# Mutations in a nanobody designed against a phage head-tail connector protein

The target was a phage gp6-like head-tail connector protein from Bacillota.

Target sequence: MIPMPELRTKLRKLLDEQIPAGGSDADTRFLDADIDELLNEATNIYEAAATGWTLKAAMLQRELGQVESYSVGQERYDMRKLQDMVNYALKMAETYSRMAASSMGSVILRIQPPEVL

Starting nanobody, numbered sequentially along the chain: QVQLVESGGALVQPGGSLRLSCAASGFTLKGLGPRWYRQAPGKEREWVAGMSVIGGVASYEDSVKGRFTISRDDARNTVYLQMNSLKPEDTAVYYCNVKRVGSYWGQGTQVTVSS

The predicted pose of the binder on its target:
Amino acid sequence: MIPMPELRTKLRKLLDEQIPAGGSDADTRFLDADIDELLNEATNIYEAAATGWTLKAAMLQRELGQVESYSVGQERYDMRKLQDMVNYALKMAETYSRMAASSMGSVILRIQPPEVL
Amino acid sequence: QVQLVESGGALVQPGGSLRLSCAASGFTLKGLGPRWYRQAPGKEREWVAGMSVIGGVASYEDSVKGRFTISRDDARNTVYLQMNSLKPEDTAVYYCNVKRVGSYWGQGTQVTVSS
Repeated sequence: MIPMPELRTKLRKLLDEQIPAGGSDADTRFLDADIDELLNEATNIYEAAATGWTLKAAMLQRELGQVESYSVGQERYDMRKLQDMVNYALKMAETYSRMAASSMGSVILRIQPPEVL
Repeated sequence: QVQLVESGGALVQPGGSLRLSCAASGFTLKGLGPRWYRQAPGKEREWVAGMSVIGGVASYEDSVKGRFTISRDDARNTVYLQMNSLKPEDTAVYYCNVKRVGSYWGQGTQVTVSS
């Protein structure tokens, strides 16, 4: 896809990487260059979102693995939070991967809406 | 245990050059998008330069574009900011950061550009 300001805003919303009011892309995990690369490599916005969440999961997994020396207290809370965030990012990557398949115009997917969720 | 330590700040004359370093310990910089920020007296911290996570694309705030260069050495777990053609308005405490859970700010390193 060709990166456009509206597409950047939409993708950031799907990734939960919105630029805060009065802020810039530097306040998020993904600079605009990252958002543009995700859009450039994708055929639809849900494919871009799935890739973005997959990258977020990988970043969080590396962060979790890097916290190897534990003290009692605050570091244990950080690990639990990180693990929950990894699980959430993986779930979102899977969700948008399924939505990307539906957006590719599969007639079978339109005839059989996903009722299992 | 997780730290980012900035160094290399100094007093320099206008037109001078300086190279800042940001050493990471307790975590690996590879696969992250490092950023440089600065805070001038009486002002809010502002973004200066960054590298994208995907493809390592450098980007810069307009006032430093063409003068500053961000780079990284993954083997040394270190990020650099090469600053050329320094101006008095570049005077600030410089910080590096990566966006991760429990965002970490170091002490920063003072850059002063004055005659």

All structures and effects on binding reported here were computed rather than measured.

## Round 1: R100L

With R100L in CDR3, the nanobody was predicted to bind more loosely than the starting design, which served as the first template. R100 had formed a salt bridge with target E63. Leucine still lay against E63 but could not pair with its charge, which probably explained the loss. Binder R35 also lost contact with target L31.

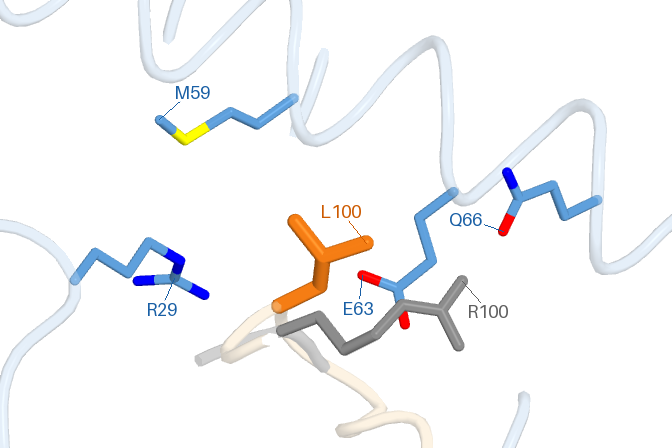
R100L beside target R29, M59, E63 and Q66, with the old side chain in gray, the new one in orange and target residues in blue. Here and below, any dashes link polar atoms that lie close in one sampled model; the text goes by what most predictions agree on, which may be fewer bonds.

## Round 2: F27M + K99R

F27M + K99R severely hindered predicted binding. In the template, F27 in CDR1 rested against target Q66, while K99 in CDR3 lay along target D27, T28 and R29 and made a backbone hydrogen bond to R29. The variant could not be placed reliably on the target, so no new contacts could be read, and neither mutation could be singled out.

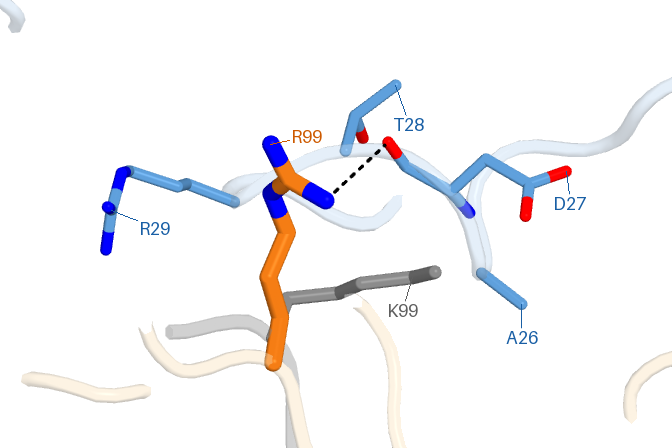
K99R with target A26, D27, T28 and R29.

## Round 3: T28E + R35E

Introducing T28E + R35E into CDR1 resulted in a large loss of modelled binding. Binder T28 had only grazed target R62 and Q66, whereas R35 had hydrogen-bonded to the backbone of target A26, T28 and R29. No dependable complex emerged. Arginine donates hydrogen bonds to backbone carbonyls and glutamate cannot, making R35E the likelier cause, although it was not tested alone.

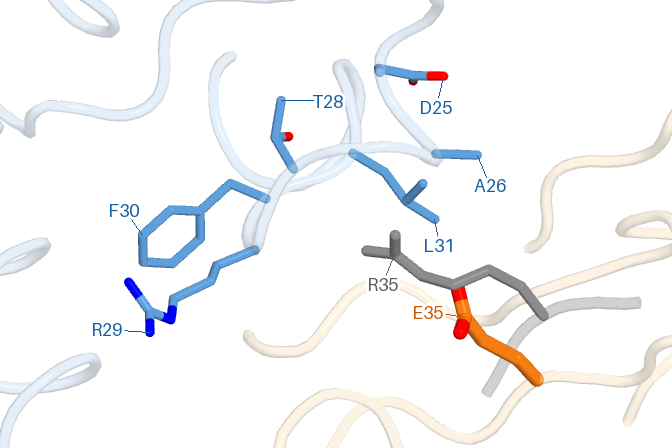
R35E with target D25, A26 and T28 to L31.

## Round 4: K30W + R35N

Set against the template, the K30W + R35N variant had far inferior predicted binding. K30 in CDR1 had made a backbone hydrogen bond to target R62. The variant's binding orientation was too uncertain to interpret. Asparagine can donate hydrogen bonds but may have been too short to reach the loop held by R35, and the bulky tryptophan may also have interfered.

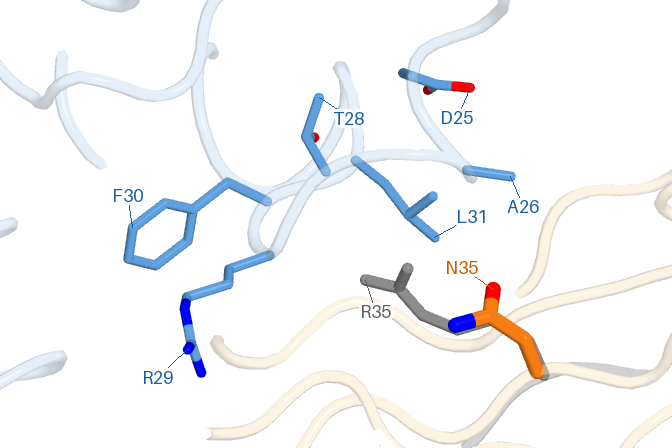
R35N alongside target A26, T28, R29 and L31.

## Round 5: G55R

Once G55R was in CDR2, the expected affinity was higher. Glycine had made no persistent contact with the target. Arginine lay against target E37 and formed salt bridges with both E37 and E41. These glutamates sit one helical turn apart, and a long, positive side chain appeared well suited to the acidic patch they create. G55R was carried forward into the template.

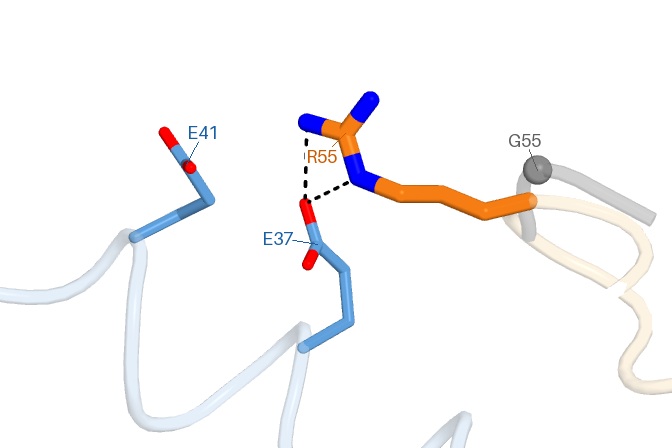
G55R with target E37 and E41.

## Round 6: S52A + V101T

S52A + V101T was computed to be essentially inconsequential for binding. At CDR2 position 52, both serine and alanine only brushed target L31, A33 and D34. In CDR3, T101 kept valine's backbone hydrogen bond to target E63 and its contacts with L82 and M85, and added hydrogen bonds to target R29 and E63. These brought the pair no net gain, and neither mutation was kept.

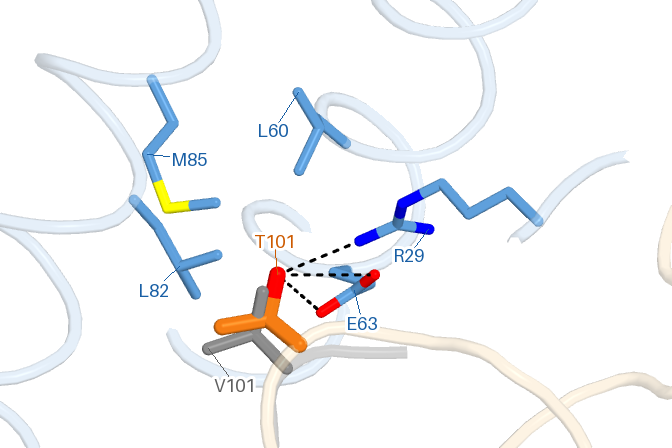
V101T among target R29, L60, E63, L82 and M85.

## Round 7: S52N

The S52N variant was predicted to bind much more loosely than the template. Where serine had made only glancing contacts, asparagine hydrogen-bonded to target D34 and E37. Contacts also shifted elsewhere: binder F27 left target Q66, and binder R35 and W47 no longer rested on target A26, although Y37 and W47 gained other contacts. The larger side chain may have nudged the nanobody into a poorer overall fit.

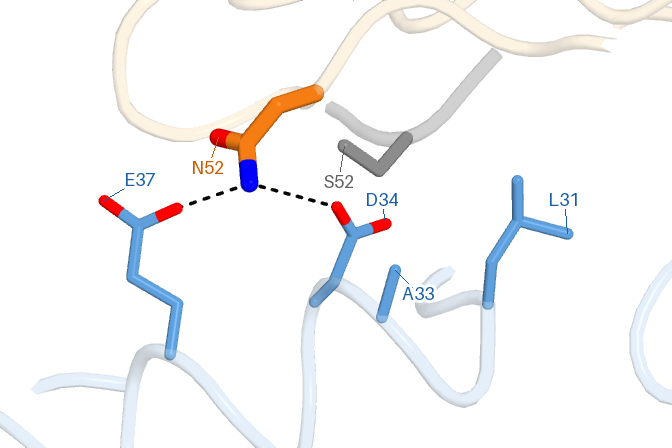
S52N with target L31, A33, D34 and E37.

## Round 8: G26L + S52P

G26L + S52P hindered binding in the model. Position 26 in CDR1 remained at the margin of the interface near target Q66, and proline skimmed the same target residues as S52. Binder V57 lost its contact with target A33. These small changes did not clearly explain the result, although proline may have strained the CDR2 backbone.

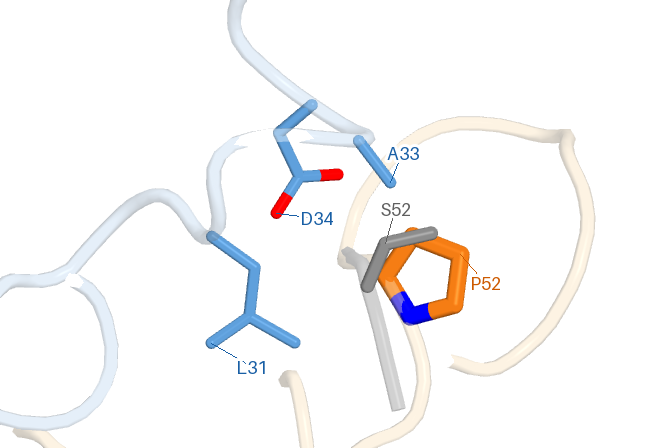
S52P beside target L31, A33 and D34.

## Round 9: V53N

Introducing V53N into CDR2 led to a predicted loss of binding. Valine had rested against target M59 and made a backbone hydrogen bond to D34. Asparagine kept both interactions and added hydrogen bonds to target D34 and the R29 backbone, but binder I54 lost its hold on D34. The new bonds probably did not repay that loss and the cost of placing an amide against a nonpolar methionine.

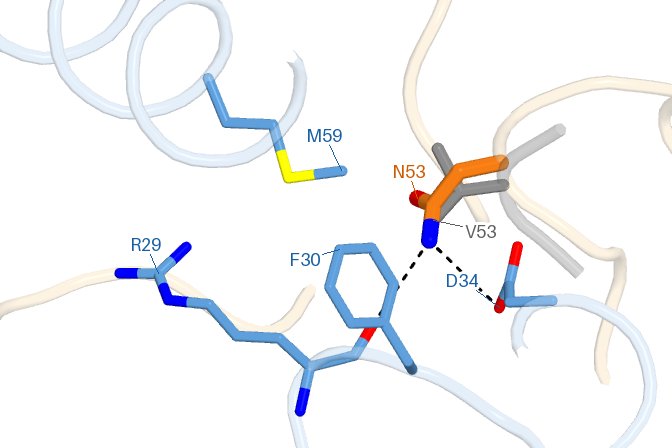
V53N with target R29, F30, D34 and M59.

## Round 10: F27M + S52D

Compared with the template, F27M + S52D showed far inferior computed binding. M27 retained only a trace of the phenylalanine's contact with target Q66. D52 pressed more closely than serine against target A33 and D34, bringing its negative charge near that of D34. Repulsion was a plausible cause, although the contribution of F27M was not separated.

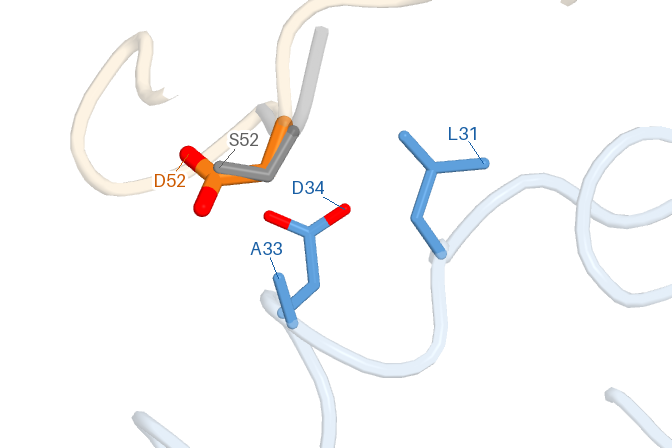
S52D next to target L31, A33 and D34.

## Round 11: V53I + K99H

With V53I + K99H in the sequence, predicted affinity was lower. I53 preserved valine's interactions and added side-chain contact with target F30 and D34. H99 stayed against target T28 and R29 but no longer reached D27. Losing a long, positive side chain beside that aspartate may have outweighed any benefit of the added packing.

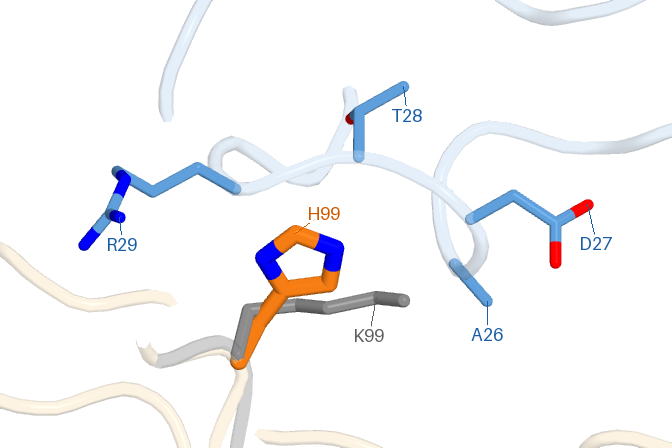
K99H with target A26, D27, T28 and R29.

## Round 12: S52G + R100G

S52G + R100G was detrimental to modelled binding. G52, like serine, made little contact. G100 gave up arginine's salt bridge with target E63 and its hydrogen bond to Q66. It gained a backbone hydrogen bond to target R29, but binder R35 and K99 lost theirs to that residue. As in round 1, removal of the arginine probably contributed.

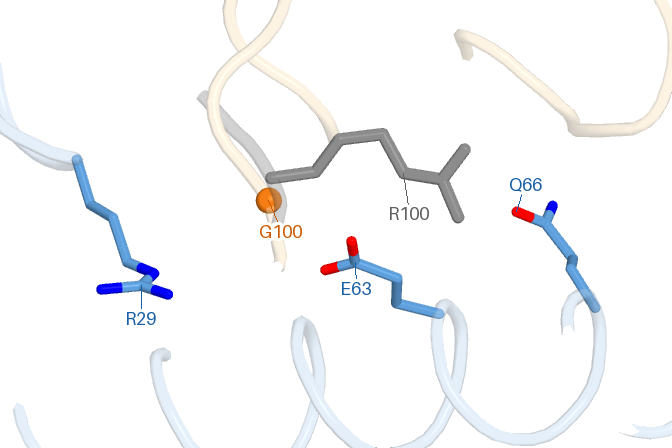
R100G with target R29, E63 and Q66.

## Round 13: R55Y

With R55Y, the nanobody was expected to bind more loosely. Tyrosine lay against target E37 and E41 and made hydrogen bonds with both, but the salt bridges were gone, and binder I54 lost its interactions with target D34. The acidic patch thus seemed to reward positive charge more than bulk or neutral hydrogen bonding.

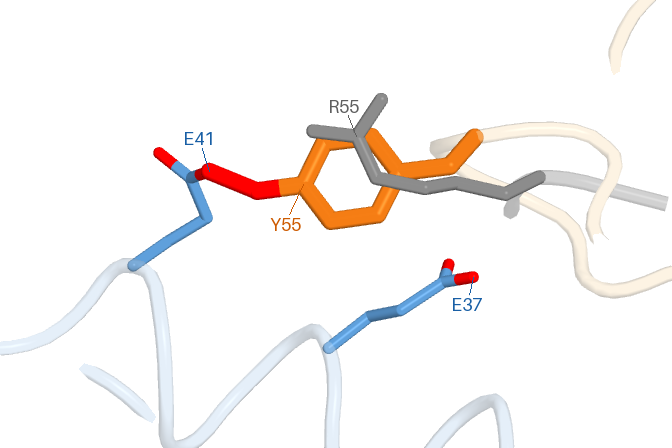
R55Y beside target E37 and E41.

## Round 14: S52G + R55G

S52G + R55G hindered predicted binding. G52 only grazed target L31 and D34, while glycine at position 55 removed the salt bridges to target E37 and E41. This reversal of round 5 could account for a loss on its own, leaving the effect of S52G unresolved.

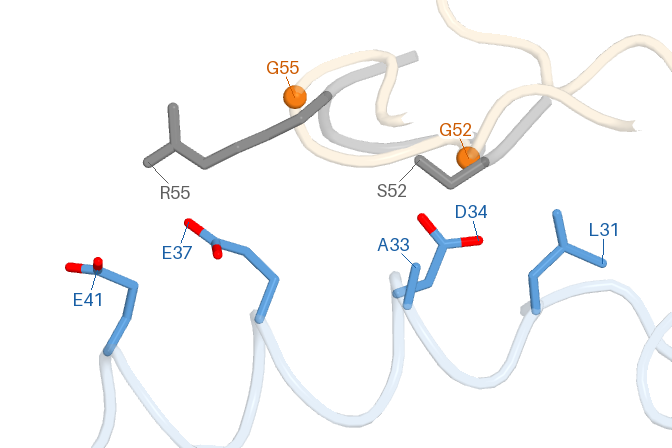
S52G + R55G with target L31, A33, D34, E37 and E41.

## Round 15: V53Y + I54V

Introducing V53Y + I54V produced a large loss of computed binding. In CDR2, I54 had nestled against target D34, E37, L38 and L55, but the shorter valine side chain reached only E37. Y53 contacted target L55 as well as M59, and binder R55 lost its salt bridge with E37. Poorer coverage of the leucines and crowding by tyrosine were both possible causes.

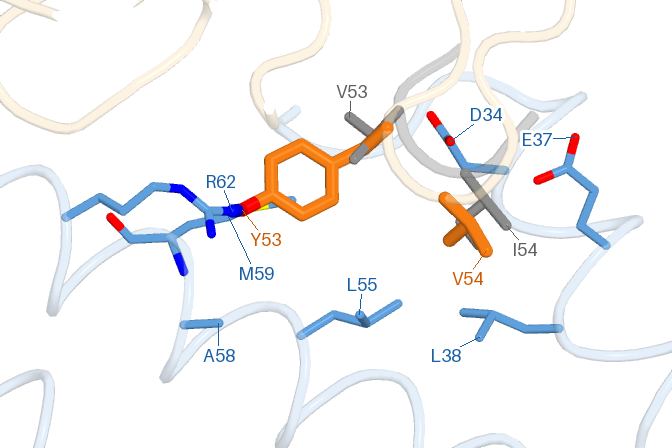
V53Y + I54V among target D34, E37, L38, L55 and M59.

## Round 16: G50M

The G50M variant was far inferior to the template in predicted binding. Glycine at this CDR2 position had scarcely met target L31, whereas methionine lay against both L31 and A33. However, binder R35 and Y37 lost interactions with target A26, and binder K99 lost its backbone hydrogen bond to target R29. The added bulk appeared to wedge the nanobody away from this stretch of the target.

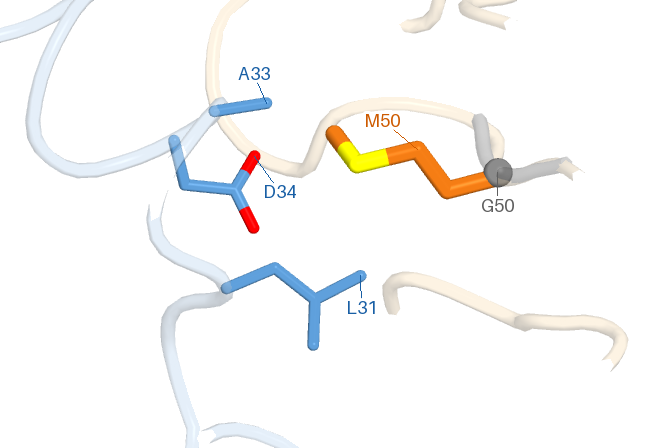
G50M near target L31, A33 and D34, with the old binder superimposed on the new pose.

## Round 17: V57T + G102S

Once V57T + G102S was present, predicted affinity was higher. T57 in CDR2 kept valine's contact with target A33. In CDR3, S102 formed a backbone hydrogen bond to target E63, which glycine had only brushed, and binder K99 gained a hydrogen bond to the backbone of target D27. Serine may have steadied CDR3, but neither mutation was isolated. Both joined G55R in the template.

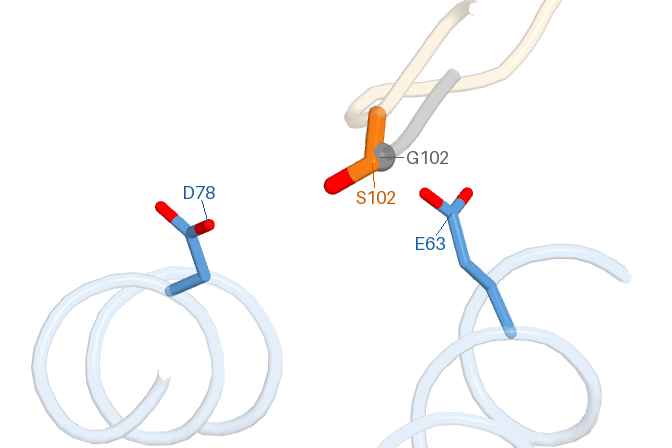
G102S with target E63 and D78.

## Round 18: V53I + V101T

V53I + V101T was computed to be beneficial for binding. I53 added contact with target F30 while retaining D34 and M59. T101 added a side-chain hydrogen bond to target E63 and stayed against M85, though no longer against L82. Binder R35 and Y37 gained hydrogen bonds to target D25, while R35 lost its bond to target A26 and I54 its bond to target D34.

Both mutations were carried forward. Each had appeared with another partner, on an earlier template, without a net gain (rounds 6 and 11), so the outcome of a pair was an unreliable guide to its members.

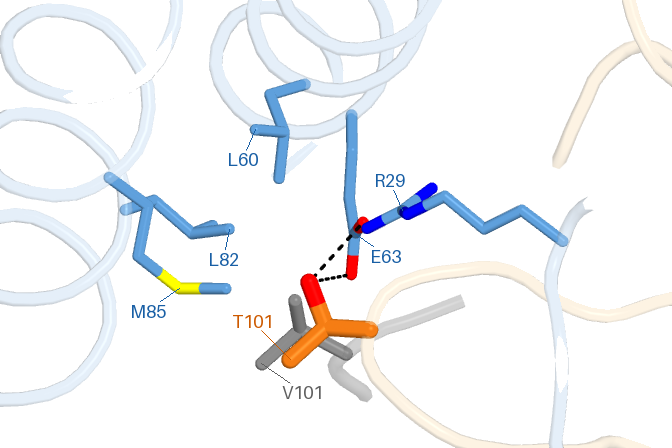
V101T beside target R29, L60, E63, L82 and M85.

## Round 19: K30G + K99E

The K30G + K99E variant was predicted to bind much more loosely and was not kept. G30 lost the backbone hydrogen bond to target R62. E99 retained contact with target T28 but lost D27 and R29. A negative charge near target D27 was probably unfavorable, although greater flexibility in CDR1 could also have contributed.

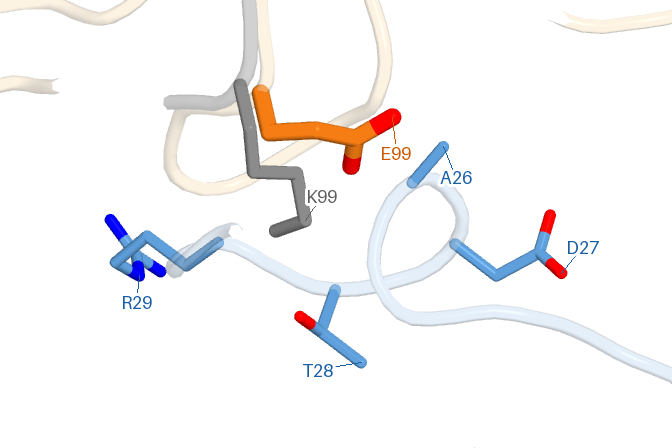
K99E with target A26, D27, T28 and R29.

## V53I + G55R + V57T + V101T + G102S

The best design was the template from round 18. It was predicted to bind far better than the starting nanobody, and its interface was modelled with confidence.

Final sequence: QVQLVESGGALVQPGGSLRLSCAASGFTLKGLGPRWYRQAPGKEREWVAGMSIIRGTASYEDSVKGRFTISRDDARNTVYLQMNSLKPEDTAVYYCNVKRTSSYWGQGTQVTVSS

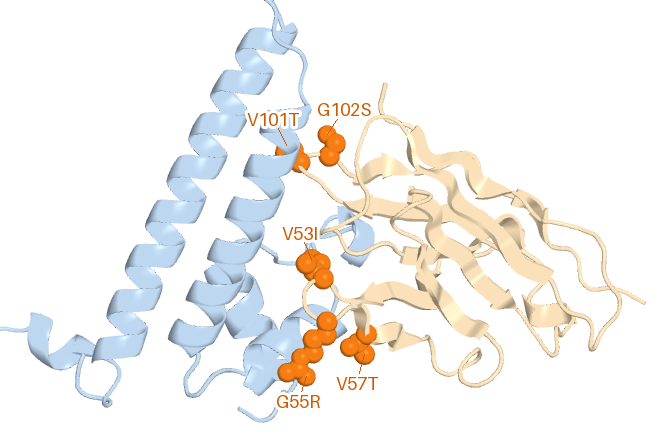
The final complex, with the target in pale blue, the binder in pale orange and side chains that differ from the start as orange spheres.

## What the predictions favored

The predictions favored long, positive side chains facing the target's acidic residues: binder R55 at E37 and E41, R100 at E63, and K99 beside D27. They also favored keeping binder R35, which hydrogen-bonded to the backbone of target D25, T28 and R29, with framework residues Y37 and W47 engaging the same stretch. The case for R35 and K99 rested on paired mutations only.

In CDR2, branched hydrophobic residues were preferred at positions 53 and 54, with I53 against target F30 and M59 and I54 against target L38 and L55. Small hydroxyl-bearing residues suited binder positions 52, 57, 101 and 102, although their individual contributions were not established. In the final model, S52 and T57 hydrogen-bonded to target E37, and T101 to target E63.

The predictions argued against added bulk at binder positions 50 and 52, an amide at 53, and loss of charge at 55 or 100. Less directly, they disfavored acidic residues at 35, 52 and 99. New local contacts were not enough to improve predicted binding in S52N, V53N or G50M, each of which disturbed interactions elsewhere in the interface.